# Fitting a minibinder to a patch of phenylalanines

One phenylalanine stands out on this target: it sits on a short helix, and the starting binder reaches it from two helices and a terminal loop. The target is a transport-associated OB type 2 domain-containing protein from Variovorax, possibly just one domain of it, and the binder has 79 residues. Every structure and binding outcome here is computed, not measured.

Target sequence: MLLRDGRIEQVGSPPEIFERPRSAFVAGFIGTPPMNLMEMTVHRLDDGQCELRGGGGSVRVDARRFALDGRERVTLGVRPAHLRIDTEAGRDGGFAGEVLLVEYLGNEVLVSVGQGSEEIAVLLPSAGSPRLGERLHVVADAQQVHLFDVESGASLLRSGTALH

Starting binder: SLSNVTPKELQDLLEFLELLYAAYENAIKNGEATEKWIEQYKEFKPLYKEFKEEHEKDPPNPKEMERIMERLQAWFARQ

The two are predicted to dock like this:
């Protein structure tokens, strides 16, 4: 059927479709640079929040945005452009590591930050780019993260949840 | 690698592309499309059609599917 009741009205605009990949594969396929994907353990908190831990770091998210359904593990997705360098000492959360690679993309650089076998890519302006071996603390915008089921790769974002 | 994509992953991609295609078509039909979206649609539509046609074959040619997917991925990279 070319039209399905309610589906066209709920599909949204092209940017909205880009913002809600339905699986980890699609999320990795459509991004440039590719979305960071890493397996995390889920630690539920009292206030409707949960803390995701893995990759040498953590992210706190509003559990109400996601169909967690008792899962102990999820795949976290975060685009390199939705990460930033945080210079505040003592801040909870984020991912710490050393610059492993700097790739120049014109006005921007893609910086791989890692510790051991774990790494995360962050997109930064070319001006003032960090140097190899520099230790950085990378934080995610919690409103821009994606969660996927570890086994199926299906997005866990609840229907009707606003994207920012 | 695009050479090791599973049938489920191809189906997931097809469903995403169909949603994106419908979003562009609806925006254009309703006069809501920006000039940027119209230009994106012009480039996207033939790639989507090639992917859908190849996906509908029984079986799809793996080398042709890989080539189409590489062109789609490159297009997404430019957006």
């Amino acid at each position: 059927m070319l039209l399905r009741d309610g589906r066209i009205e709920q599909v949204g605009s092209p940017p909205e479709i880009f913002e809600r990949p339905r699986s980890a594969f699609v999320a990795g396929f459509i991004g440039t640079p590719p979305m960071n994907l890493m397996e995390m353990t889920v630690h539920r908190l009292d206030d409707g929040q949960c803390e995701l831990r893995g990759g040498g770091g953590s992210v706190r998210v509003d559990a109400r945005r996601f169909a967690l359904d008792g899962r102990e593990r999820v795949t976290l997705g975060v685009r390199p452009a939705h990460l930033r360098i945080d210079t505040e000492a003592g801040r909870d959360g984020g991912f710490a590591g050393e610059v492993l690679l700097v790739e120049y993309l014109g006005n921007e650089v893609l910086v791989s930050v890692g510790q051991g076998s774990e790494e995360i890519a962050v997109l930064l302006p070319s001006a003032g780019s960090p140097r190899l071996g520099e230790r950085l603390h990378v934080v995610a915008d919690a409103q821009q993260v994606h969660l996927f089921d570890v086994e199926s790769g299906a997005s866990l974002l609840r229907s009707g949840t606003a994207l920012h | 690698s695009l050479s090791n994509v599973t049938p489920k992953e191809l189906q997931d991609l097809l469903e995403f592309l169909e949603l994106l295609y419908a979003a562009y078509e609806n925006a254009i039909k309703n006069g809501e499309a920006t000039e940027k979206w119209i230009e994106q649609y012009k480039e996207f539509k033939p790639l989507y059609k090639e992917f859908k046609e190849e996906h509908e074959k029984d079986p799809p040619n793996p080398k042709e599917m890989e080539r189409i997917m590489e062109r789609l991925q490159a297009w997404f990279a430019r957006q």

Each mutant is built on, and compared with, the best design so far, called the incumbent.

## 1. L19I and L20K

Q: What do L19I and L20K do to the binder's first helix?

A: Together they are predicted to destabilize the complex greatly, so the starting design stays. Leu19 touches the target's Val11, Ile17 and Arg22, whereas isoleucine reaches only Ile17. Leu20 covers the target's Pro14, Ile17 and Phe18; lysine keeps Ile17 and hydrogen-bonds to the Pro14 backbone but leaves Phe18, as do the binder's Trp75 and Phe76. A charge probably suits this greasy patch poorly, though neither change is tested alone.

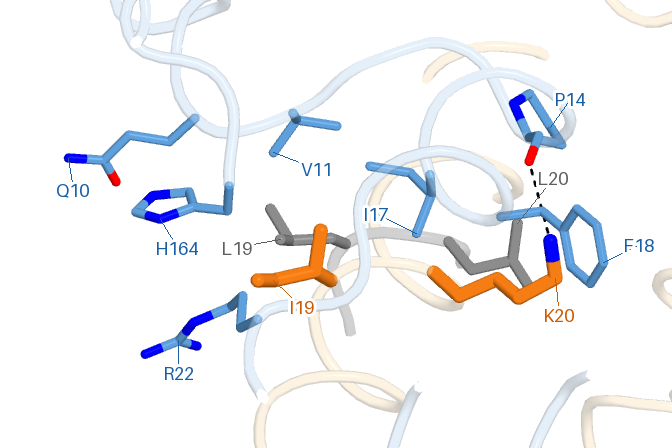
L19I and L20K near the target's Val11, Pro14, Ile17, Phe18 and Arg22, with old side chains gray, new ones orange and target residues blue. Each close-up shows one of several predicted models, with close polar atoms joined by dashes; only those that persist from model to model count as bonds in the text.

## 2. L19E

Q: What about an acid at the same position, L19E?

A: This change is predicted to stabilize the complex, and the mutant becomes the incumbent. Glu19 gives up leucine's contact with the target's Val11, still touches Ile17, and forms a salt bridge with Arg22. Pairing with that positive charge seems to outweigh the lost nonpolar contact.

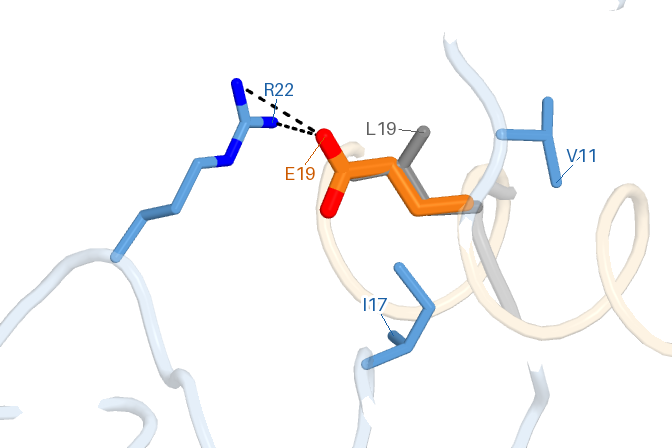
L19E with the target's Val11, Ile17 and Arg22.

## 3. V5A and F76Y

Q: How does the binder take V5A in its opening loop with F76Y in its third helix?

A: Predicted stability is about the same, and neither change is kept. Ala5 touches the target's Phe25, as valine does. Tyr76 retains the target's Phe18 and Ile30 but trades Phe29 for Gly31. Both replacements preserve much of the original chemistry, although opposing effects could be cancelling.

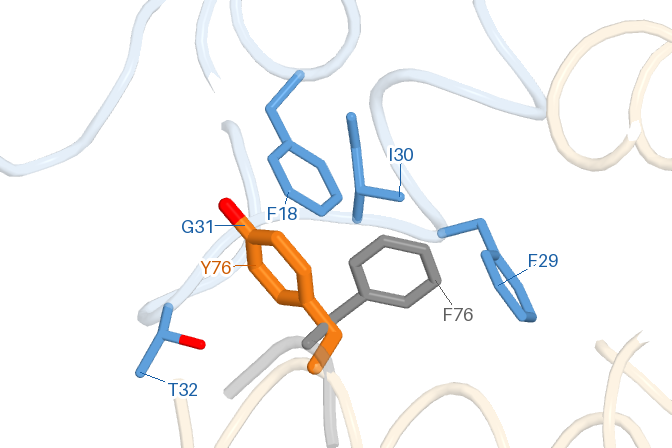
F76Y among the target's Phe18, Phe29, Ile30, Gly31 and Thr32.

## 4. Q73H

Q: Does Q73H, in the third helix, make a difference?

A: The modelled complex is about as stable as before, so the incumbent stands. Like glutamine, histidine lies against the target's Phe29 and hydrogen-bonds to its backbone, apparently doing the same job.

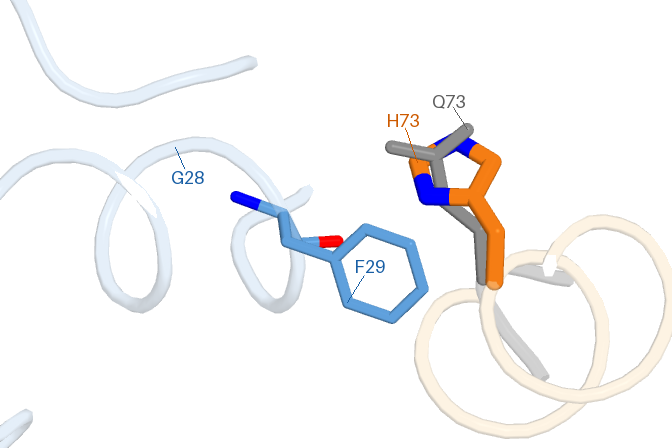
Q73H beside the target's Gly28 and Phe29.

## 5. L17A and E64T

Q: What follows from L17A in the first helix and E64T in the third?

A: The pair is predicted to stabilize the complex, and both changes join Glu19 in the incumbent. Neither position touches the target steadily, before or after. Elsewhere, the binder's Phe16 gains the target's Phe18, while its Met69 loses Phe25. The helices may settle differently, but the contacts do not clearly explain the gain, and neither change can be credited alone.

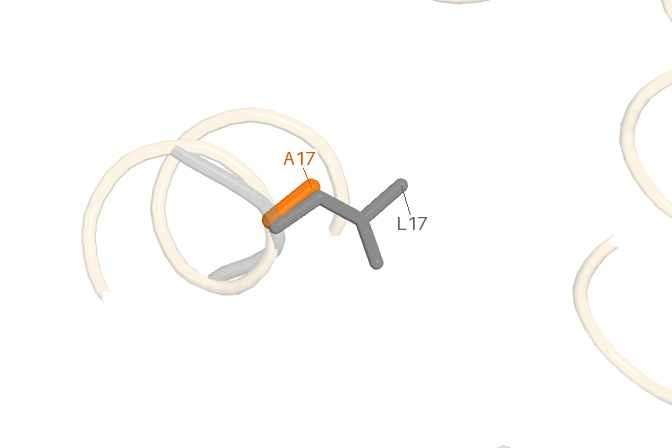
L17A, with no target residue close enough to draw.

## 6. D12P and N26G

Q: How does the first helix respond to D12P and N26G?

A: The prediction is a destabilized complex, and the mutant is dropped. Asp12 rests against the target's Ser23, whereas proline only grazes Ser23 and Val26. Glycine loses the contact Asn26 makes with the target's Val11. Proline and glycine both tend to weaken helices, so either could be responsible.

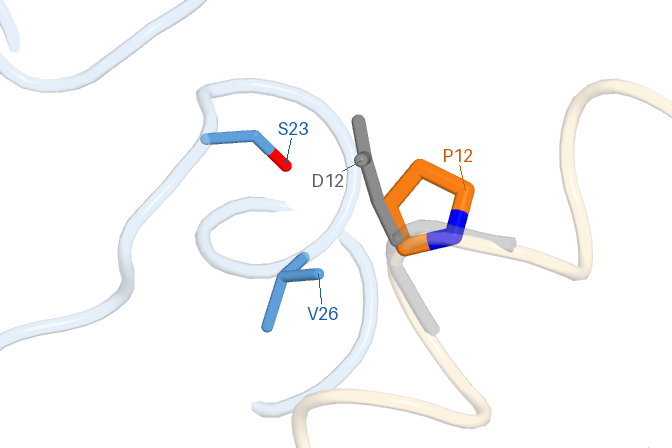
D12P near the target's Ser23 and Val26.

## 7. Q73H

Q: What does Q73H do now that the binder carries Ala17 and Thr64?

A: This time it is predicted to stabilize the complex, and His73 is carried forward. Old and new side chains both touch the target's Phe29, so the visible differences lie elsewhere. The binder's Glu15 gains a salt bridge to the target's Arg22, and the backbones of its Phe76 and Ala77 hydrogen-bond to those of the target's Gly31 and Thr32, though its Leu72 loses Phe29. Histidine may seat the helix better, but its earlier neutral result suggests that any benefit depends on the background.

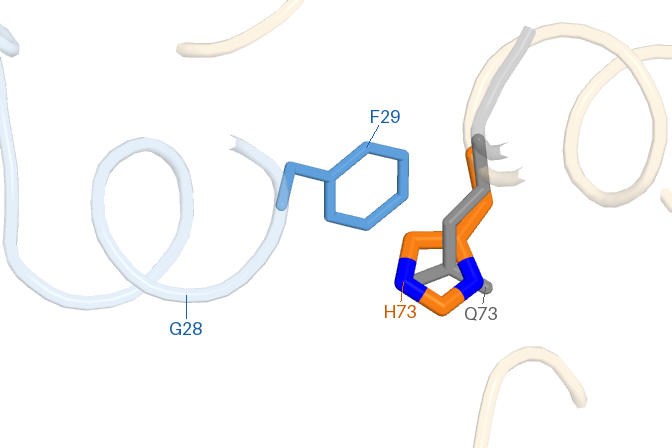
Q73H next to the target's Gly28 and Phe29.

## 8. E9F

Q: What happens when E9F puts an aromatic ring on the first helix?

A: A large destabilization is predicted, and Glu9 stays. Glutamate touches the target's Phe25, and phenylalanine reaches both Phe25 and Phe29. However, the binder's Val5 and Leu13 lose Phe25, and its Met69 loses Phe29. The ring probably crowds out neighbours that already fit, a cost that new contacts from the binder's Lys8 and Asp12 do not repay.

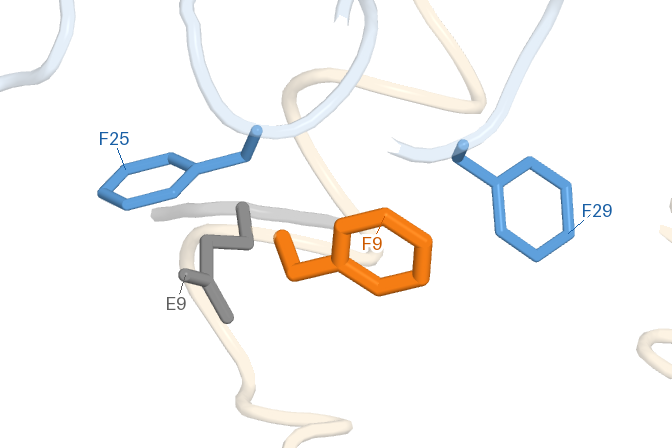
E9F with the target's Phe25 and Phe29.

## 9. F51Y

Q: Does the second helix notice F51Y?

A: Computed stability hardly moves, and the change is not adopted. Neither ring has a steady contact with the target, so the added hydroxyl has no evident partner there.

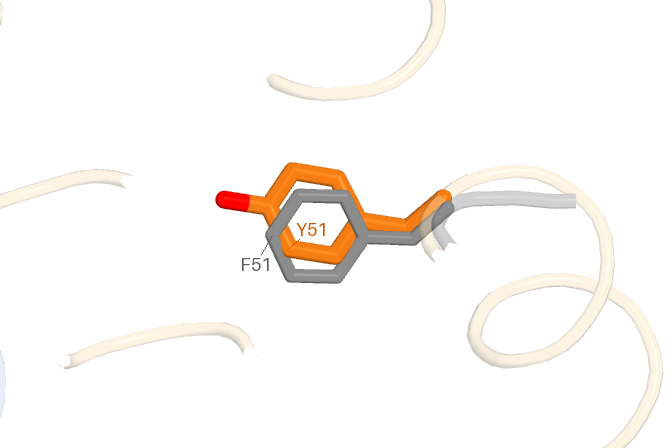
F51Y, with no target residue near enough to show.

## 10. L10G

Q: What comes of removing a first-helix side chain with L10G?

A: The mutant is predicted to be about as stable as the incumbent, which remains. Position 10 makes no lasting target contact either way, which may explain the tolerance. The binder's Met69 loses the target's Phe29 without apparent cost.

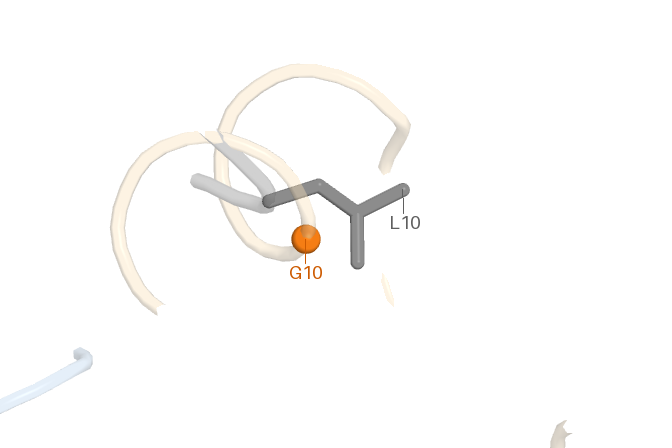
L10G, with no target residue within drawing range.

## 11. L2I and E19K

Q: Where do L2I, in the opening loop, and the charge reversal E19K lead?

A: They are predicted to destabilize the complex, and both are discarded. Ile2 loses leucine's contact with the target's Phe29. Lys19 touches the target's Ile17 and Arg22, but the salt bridge gives way to two positive charges close together. Repulsion would fit the earlier gain from glutamate, although the loop change may contribute.

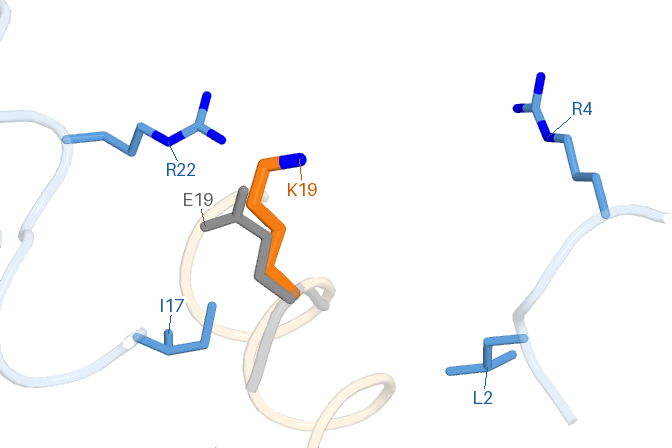
E19K near the target's Ile17 and Arg22.

## 12. Q79W

Q: What does Q79W do at the binder's last residue?

A: In the model it destabilizes the complex, so Gln79 stays. Glutamine touches the target's Phe18, and tryptophan extends to Pro14 and Pro15 as well. Yet the backbone hydrogen bonds to the target's Gly31 and Thr32 disappear, along with the salt bridge from the binder's Glu15. The bulky ring plausibly shifts the binder away from these polar contacts.

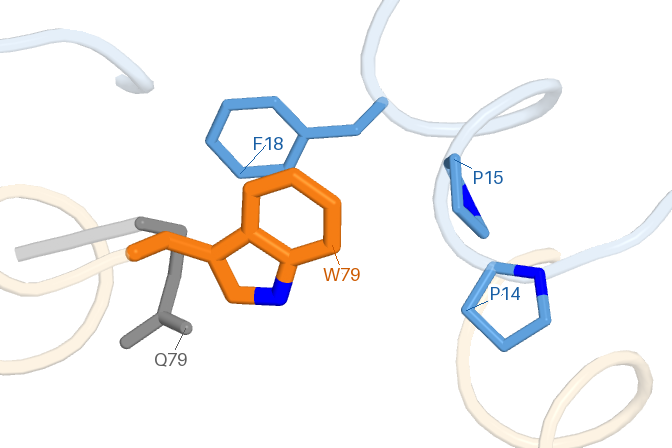
Q79W against the target's Pro14, Pro15 and Phe18.

## 13. L72N

Q: How does the third helix fare with the polar change L72N?

A: Predicted stability is essentially unchanged, and the incumbent holds. By now Leu72 only brushes the target's Phe29, as does asparagine, so there is probably little to lose.

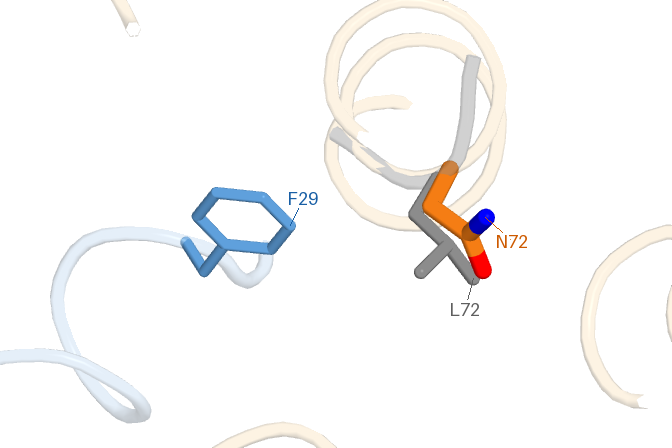
L72N near the target's Phe29.

## 14. N26H

Q: What is the effect of N26H in the first helix?

A: The change is predicted to be roughly neutral and is not kept. Histidine touches the target's Val11 just as asparagine does, and the other contacts persist.

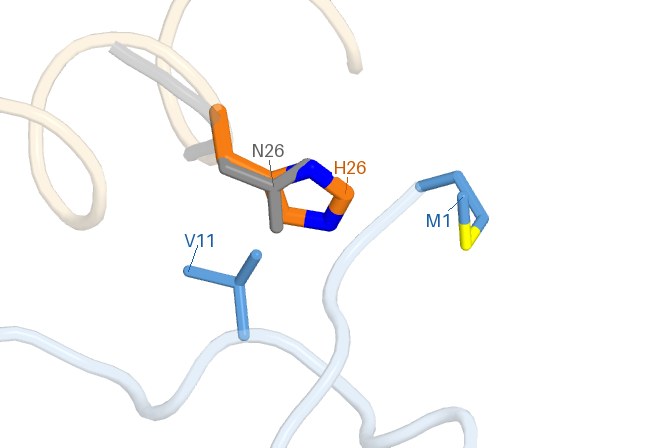
N26H beside the target's Met1 and Val11.

## 15. M69W

Q: What does a larger side chain, M69W, do in the third helix?

A: Modelled stability stays about level, so Met69 remains. Methionine touches the target's Phe29, and tryptophan adds Phe25. Meanwhile the binder's Leu2, Asp12 and Leu13 lose the target's Phe29, Ser23 and Phe25, respectively, so gains and losses may balance.

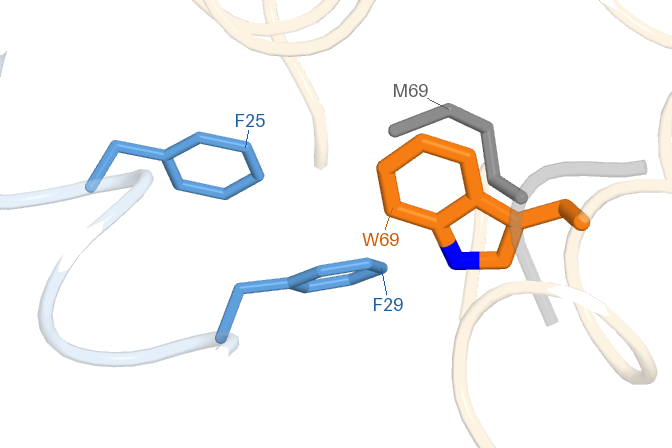
M69W with the target's Phe25 and Phe29.

## What this target wants

The best design is mutant 7, carrying L17A, L19E, E64T and Q73H. Its complex is predicted to be far more stable than the starting one, and its interface is modelled with confidence.

Final binder: SLSNVTPKELQDLLEFAEELYAAYENAIKNGEATEKWIEQYKEFKPLYKEFKEEHEKDPPNPKTMERIMERLHAWFARQ

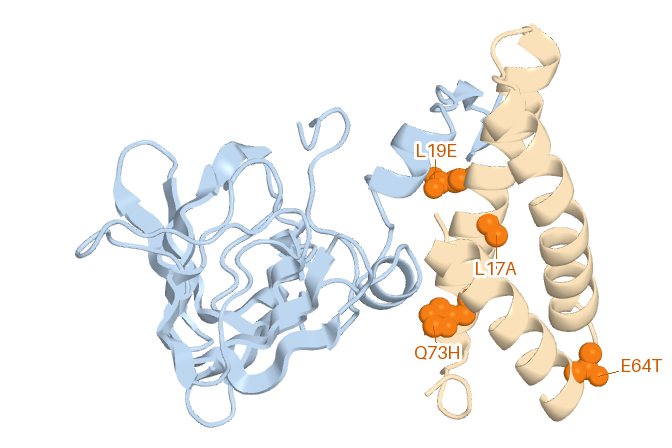
The final complex, with the target pale blue, the binder pale orange and side chains that differ from the start as orange spheres.

The predictions favor a nonpolar core. The binder's Leu13, Phe16, Leu20, Trp75 and Phe76 cover the target's Ile17, Phe18, Phe25, Val26, Phe29 and Ile30, while its Ala23, Tyr24 and Trp37 meet the target's Pro14. Most of these positions are never varied, so their importance is inferred from contacts.

Around that core, the predictions favor an acid at binder position 19, joined by Glu15, facing the target's Arg22. In the final background they also favor histidine at binder position 73, with the nearby backbone bonded to the target's Gly31 and Thr32. Ala17 and Thr64 are supported only as a pair.

They disfavor bulky rings at binder positions 9 and 79, where added contacts come at the expense of existing ones. On the weaker evidence of paired changes, they also argue against lysine at 19 or 20, and against proline at 12 combined with glycine at 26.